Side-chain substitutions in a nanobody against a Corynebacterium thioesterase family protein

The target was a thioesterase family protein from Corynebacterium.

Target sequence: MHSHPKIGDTVEHVYTVRNDKMVPDLFPESEEYRAMPRVFATGFMVGLLEWAAINALKPHLESSEDSLGTVVDIKHSAPTPAGATLTVTAQCVTSAPPYFEWRVTAVDGDGDVAADGLHGRNVIEVERFLRRVDAKAERLVGNS

Starting nanobody sequence: EVQLVESGGGLVQAGGSLRLSCVASGITIGDRLMAWYRQPPGNERDWVATILDDSTYYADSVKGRFTVSRDNAKNTLYLQMNSLEPEDTATYYCWDQLENIWGQGTLVTVSS

Modelled complex:
Amino acid sequence: MHSHPKIGDTVEHVYTVRNDKMVPDLFPESEEYRAMPRVFATGFMVGLLEWAAINALKPHLESSEDSLGTVVDIKHSAPTPAGATLTVTAQCVTSAPPYFEWRVTAVDGDGDVAADGLHGRNVIEVERFLRRVDAKAERLVGNS
Amino acid sequence: EVQLVESGGGLVQAGGSLRLSCVASGITIGDRLMAWYRQPPGNERDWVATILDDSTYYADSVKGRFTVSRDNAKNTLYLQMNSLEPEDTATYYCWDQLENIWGQGTLVTVSS
Repeated sequence: MHSHPKIGDTVEHVYTVRNDKMVPDLFPESEEYRAMPRVFATGFMVGLLEWAAINALKPHLESSEDSLGTVVDIKHSAPTPAGATLTVTAQCVTSAPPYFEWRVTAVDGDGDVAADGLHGRNVIEVERFLRRVDAKAERLVGNS
Repeated sequence: EVQLVESGGGLVQAGGSLRLSCVASGITIGDRLMAWYRQPPGNERDWVATILDDSTYYADSVKGRFTVSRDNAKNTLYLQMNSLEPEDTATYYCWDQLENIWGQGTLVTVSS
């Protein structure tokens, strides 16, 4: 990293919920999920909250670096329909390179808090990380 | 119960060295992300160094002078502080990221 976020640094990410991000879309192979109500899925909400933190890190990364989510500690407390817009705020609350953590909050157009909590990420060297993943894949899939 | 206990602080003259220890109980520190922070008198707590697996990371102000390490057999995190400057005067804390637990701190005073 050539720089890093500081505690208190804040980013916003605005997202209009797409119709293919509903609870039934999360695991299309699951009969159980396909039968569920069509509202913005908690799994996709987690991804949306991560996206704000990903944006917060991106200006600080070298081309060989990326980040991975390591902590997800959120409450998803209001439904969001397709077509509704969420504003996500990520405020840095921990800065200990290569680890960073944000308070992440999603708010809808009525001012309702749809999600709130903490999200942590580690910065990694992509090539080294992928070698570890390949070695693990060989043990779990390739060499049994 | 998770607990972190720092020790090794004290009074040292500029240019001197100290080694801080952080003994963990209730967790195995192994490969966890752990860090040292410091709080200068009348100031906010500042990040000093991180260890994750075998990788180490340092704030610019301490790079080349401080070394973070751990001894898994003793379940202990260390901070070796060399070439100490009066600006290094602070209470030093160890931190475990996963449990979000801090130690009580150990005071380091560097005199001119």

All structures and binding effects described here were predicted by computation rather than measured in a laboratory.

Candidate 1. The variant with S to M at position 55, set against the starting design as the first reference, was predicted to be a stronger binder. In the binder's CDR2, serine had only grazed target R128, whereas methionine packed against this helix residue, and binder D54 gained a salt bridge to it. The longer side chain probably reached the arginine's nonpolar stem more easily. This candidate became the reference.

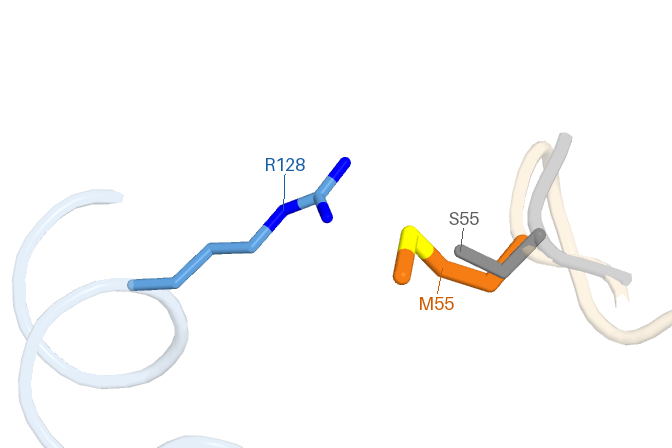
S to M at position 55 beside target R128, with the old side chain gray, the new one orange and the target blue. In every panel, a dashed line is a polar contact in that particular model; some don't hold up in repeat predictions, and the text doesn't count them.

Candidate 2. For G to K at position 30 with T to S at position 50, the prediction in short was better binding. Position 30, in CDR1, made no lasting target contact in either form. In CDR2, serine kept threonine's hydrogen bond to the backbone of target P97 but gave up its packing against P97 and P98. These contacts did not explain the gain, and neither substitution was tested alone. Both were carried forward.

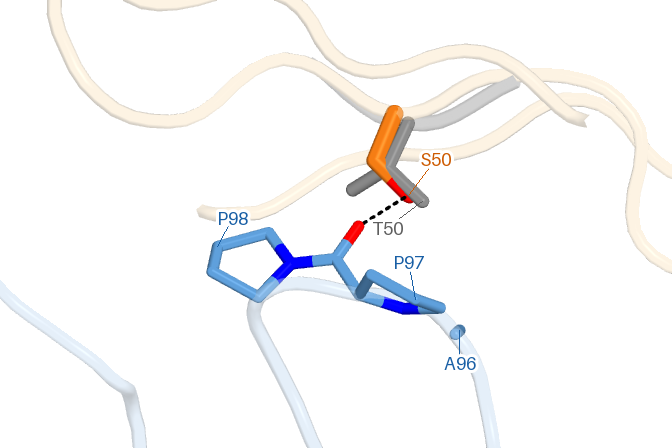
T to S at position 50, with target A96, P97 and P98.

Candidate 3. M to K at position 55 was evaluated with Y to M at position 57, and this binder was predicted to bind far more weakly than the reference. M55 had rested against target R128, and Y57, also in CDR2, against the target's loop prolines P97 and P98. The variant could not be placed reliably on the target. Charge repulsion from R128 or loss of the aromatic ring could have been responsible. Neither substitution was kept.

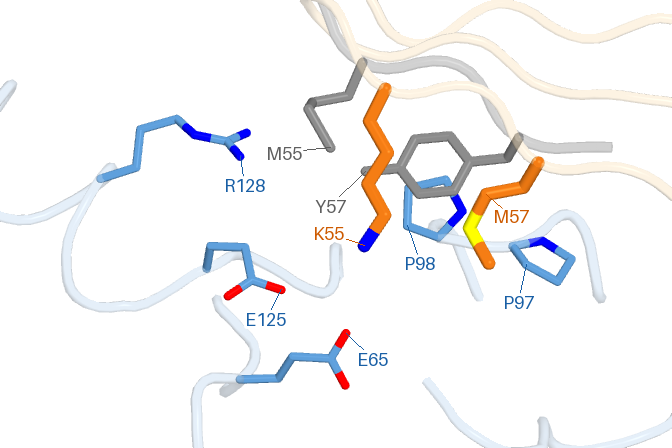
M to K at position 55 and Y to M at position 57, with target E65, P97, P98, E125 and R128.

Candidate 4. L to N at position 52 seemed neutral for predicted binding. This CDR2 leucine had packed against target P98 and N122, which the more polar asparagine only brushed. Leucine's packing therefore appeared to contribute little, and the reference was unchanged.

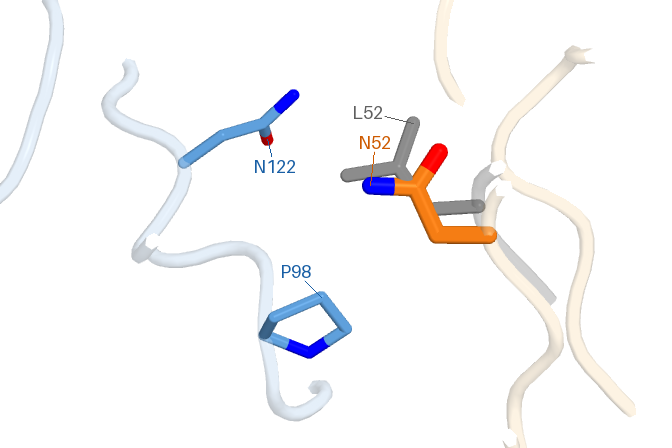
L to N at position 52, with target P98 and N122.

Candidate 5. For W to Y at position 95, binding was expected to fall sharply. The CDR3 tryptophan had lain against target Y99, while tyrosine found no consistent contact. An aromatic ring alone was apparently insufficient, perhaps because only the larger indole spanned the distance. The binder kept W95.

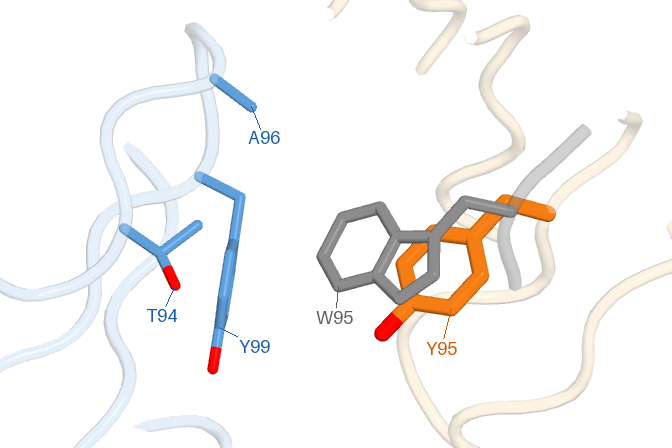
W to Y at position 95, with target T94, A96 and Y99.

Candidate 6. Substituting S to I at position 50 and D to Q at position 53 left a far weaker predicted binder. S50 had hydrogen-bonded to the backbone of target P97, and D53 in CDR2 had formed a salt bridge with target R132. The variant had no dependable bound arrangement. Isoleucine lacked the hydroxyl and glutamine the charge, so either could have done the damage. Both were discarded.

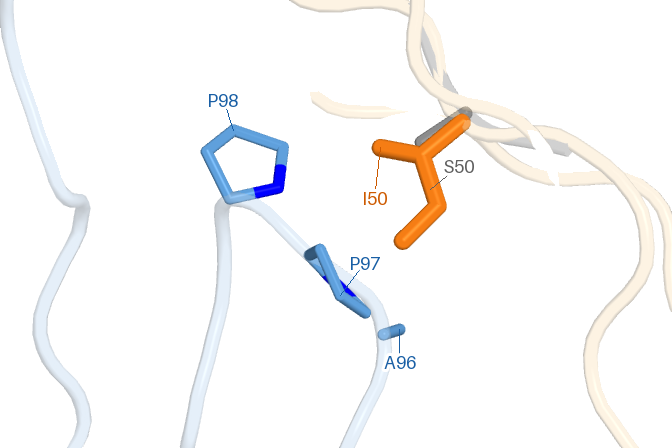
S to I at position 50, with the variant laid onto the earlier design's pose beside target A96, P97 and P98.

Candidate 7. The variant with L to R at position 33, set against the reference, was computed to be a much weaker binder. The CDR1 leucine had nestled against target P98 and Y99, and with arginine the binding mode became uncertain. A long, charged side chain probably fitted poorly against these rings. L33 stayed.

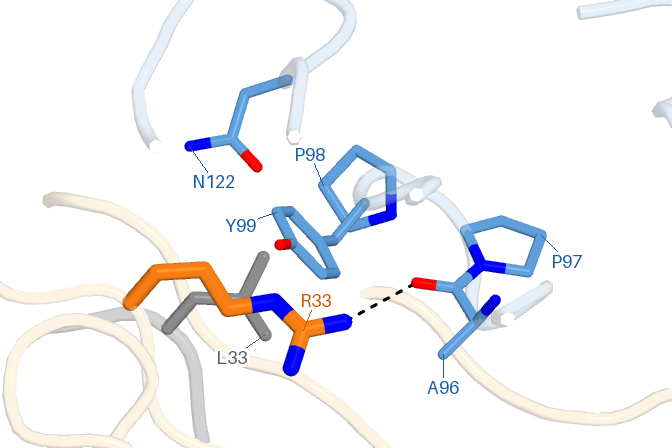
L to R at position 33, with target A96, P97, P98, Y99 and N122.

Candidate 8. For D to Q at position 54 with Y to L at position 57, the prediction was much worse binding. The pair removed both the charge that had paired with target R128 and the ring that had covered target P97 and P98. No trustworthy complex emerged, and the two effects could not be separated. The reference stood.

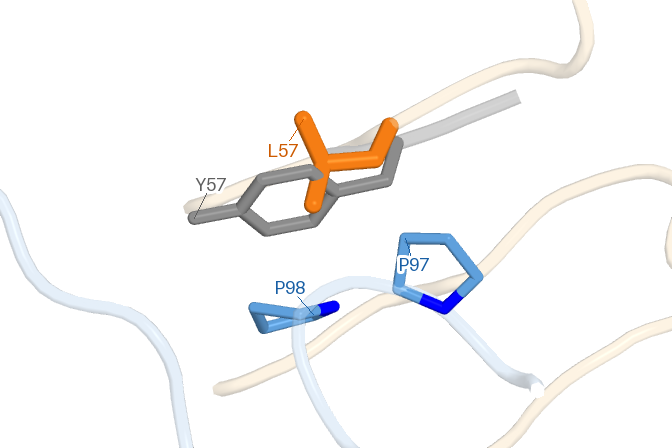
Y to L at position 57, with target P97 and P98.

Candidate 9. When L to P at position 33 was evaluated, the binder was predicted to bind far more weakly than the reference. Its placement on the target was unresolved. Proline may have lacked leucine's reach toward target P98 and Y99, or distorted the binder's backbone. Leucine was again retained.

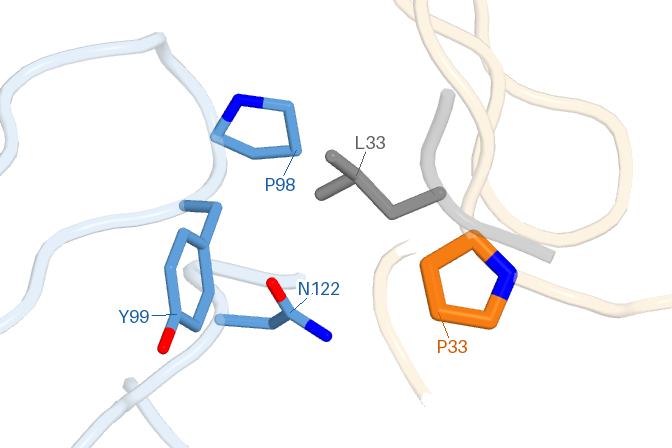
L to P at position 33, with target P98, Y99 and N122.

Candidate 10. Y to D at position 57 seemed to hurt predicted binding severely. Tyrosine had packed against target P97 and P98, whereas the aspartate variant gave no convincing bound structure. Aromatic faces generally stack well on proline rings, and a short carboxylate was presumably a poor replacement. The substitution was dropped.

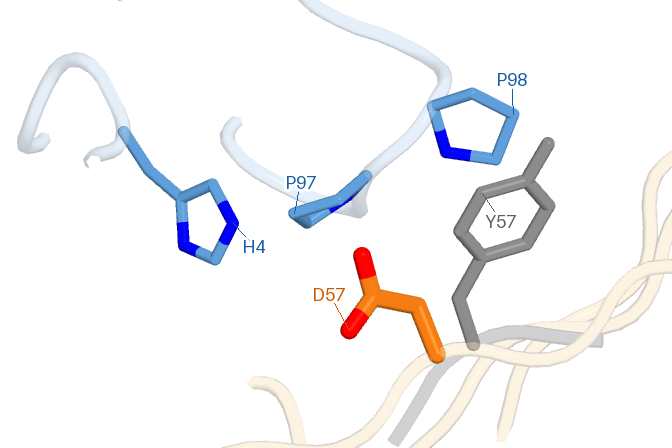
Y to D at position 57, with target H4, P97 and P98.

Candidate 11. For Q to N at position 97, binding was expected to fall. Binder Q97, in CDR3, had both packed against target Y99 and hydrogen-bonded to it. Asparagine preserved the packing but lost the bond, probably because its amide sat on a chain one methylene shorter. Glutamine was kept.

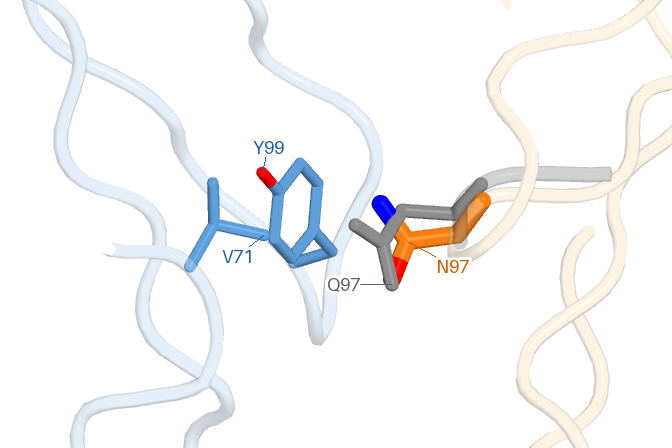
Q to N at position 97, with target V71 and Y99.

Candidate 12. Substituting L to W at position 52 left a stronger predicted binder. Tryptophan maintained leucine's contacts with target P98 and N122 and extended to I124 on a target strand. Next to it, binder D53 gained a backbone hydrogen bond to target R128. The broad indole probably covered nonpolar surface that neither leucine nor asparagine could reach. This candidate became the reference.

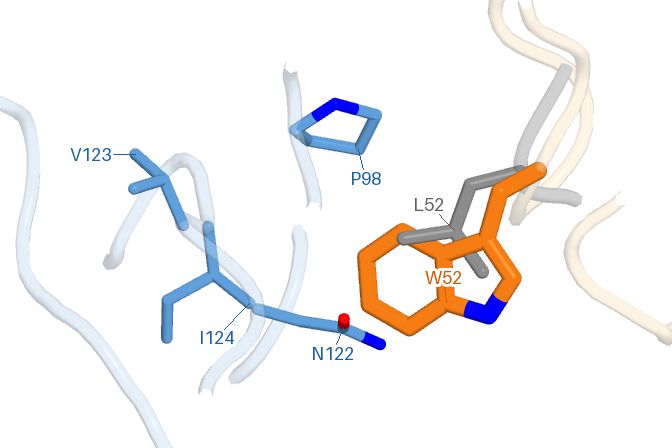
L to W at position 52, with target P98, N122, V123 and I124.

Candidate 13. The variant with D to N at position 53 and Y to I at position 57, set against the new reference, was modelled as a far weaker binder. D53 had made salt bridges with target R128 and R132, a backbone hydrogen bond to R128 and packing against R132; asparagine merely skimmed R132. Isoleucine still packed against target P97 and P98, and binder M55 gained contact with P98. The loss could have reflected the missing D53 contacts, the missing ring or both. Neither substitution was adopted.

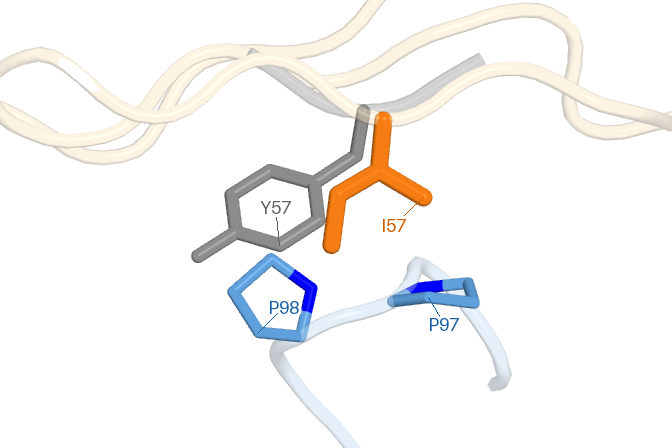
Y to I at position 57, with target P97 and P98.

Candidate 14. For Y to D at position 57, now alongside W52, the prediction was much worse binding. Aspartate touched target P97 but no longer P98, and binder D53 lost its salt bridge and backbone hydrogen bond to target R128. This suggested that tyrosine also helped to seat the rest of CDR2. Y57 remained.

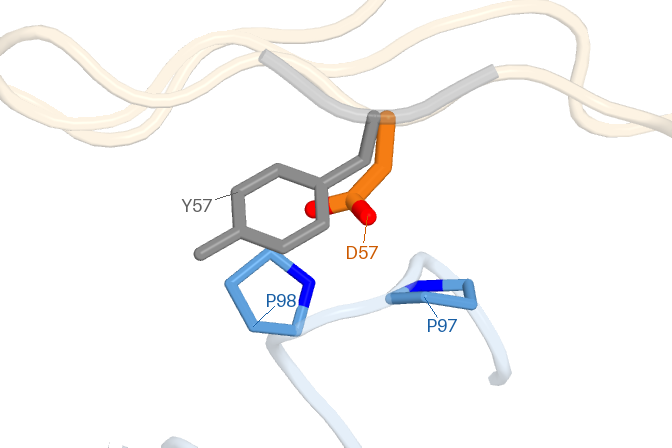
Y to D at position 57, with target P97 and P98.

Candidate 15. D to Q at position 53 was evaluated alone, and this binder was predicted to bind about as strongly as the reference. Glutamine still packed against target R132 but lost the salt bridges to R128 and R132 and the backbone hydrogen bond to R128. Those interactions thus appeared dispensable here. This cast suspicion on the isoleucines in candidates 6 and 13, although the former lacked W52 and the latter carried N53. The reference kept D53.

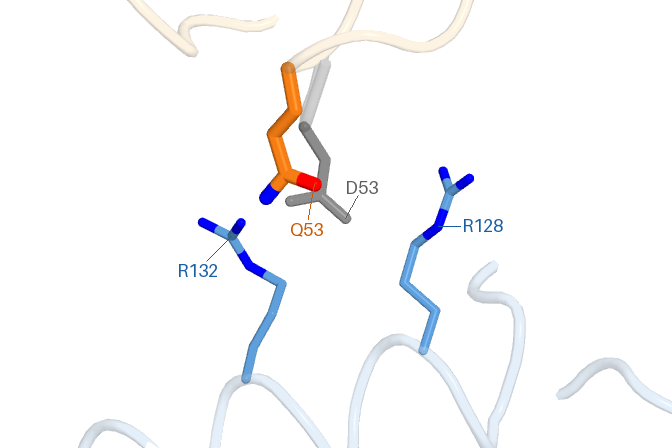
D to Q at position 53, with target R128 and R132.

The best design overall was candidate 12, which carried G to K at position 30, T to S at position 50, L to W at position 52 and S to M at position 55. It was predicted to bind far better than the starting nanobody, and its interface was modelled with confidence.

Final sequence: EVQLVESGGGLVQAGGSLRLSCVASGITIKDRLMAWYRQPPGNERDWVASIWDDMTYYADSVKGRFTVSRDNAKNTLYLQMNSLEPEDTATYYCWDQLENIWGQGTLVTVSS

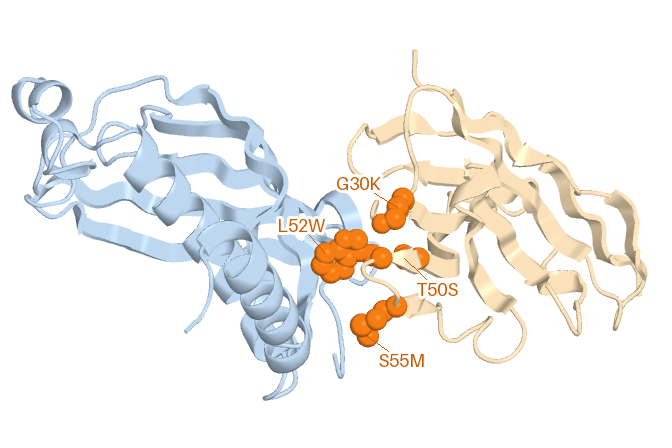
The whole final complex, with the target pale blue, the binder pale orange and the side chains that differ from the start as orange spheres.

The predictions favored a binder that enclosed the target's A96 to Y99 segment with aromatic and nonpolar side chains. Binder Y57 lay against target P97 and P98, L33 against P98 and Y99, and W95 against Y99, while Q97 supplied an amide long enough to hydrogen-bond to Y99. The binder's framework residues Y37 and W47 covered target A96 but were never varied. A large aromatic at position 52 extended the interface to target I124, and a small hydroxyl side chain at position 50 bonded to the backbone of target P97. Methionine at position 55 helped when introduced, although it was not among the final design's main contacts, and position 53 accepted glutamine as well as aspartate. The predictions disfavored arginine or proline at position 33, tyrosine at 95, asparagine at 97 and aspartate at 57. Every other candidate lacking Y57 also fared badly, as did the one with isoleucine at 50, though each of these carried a second substitution.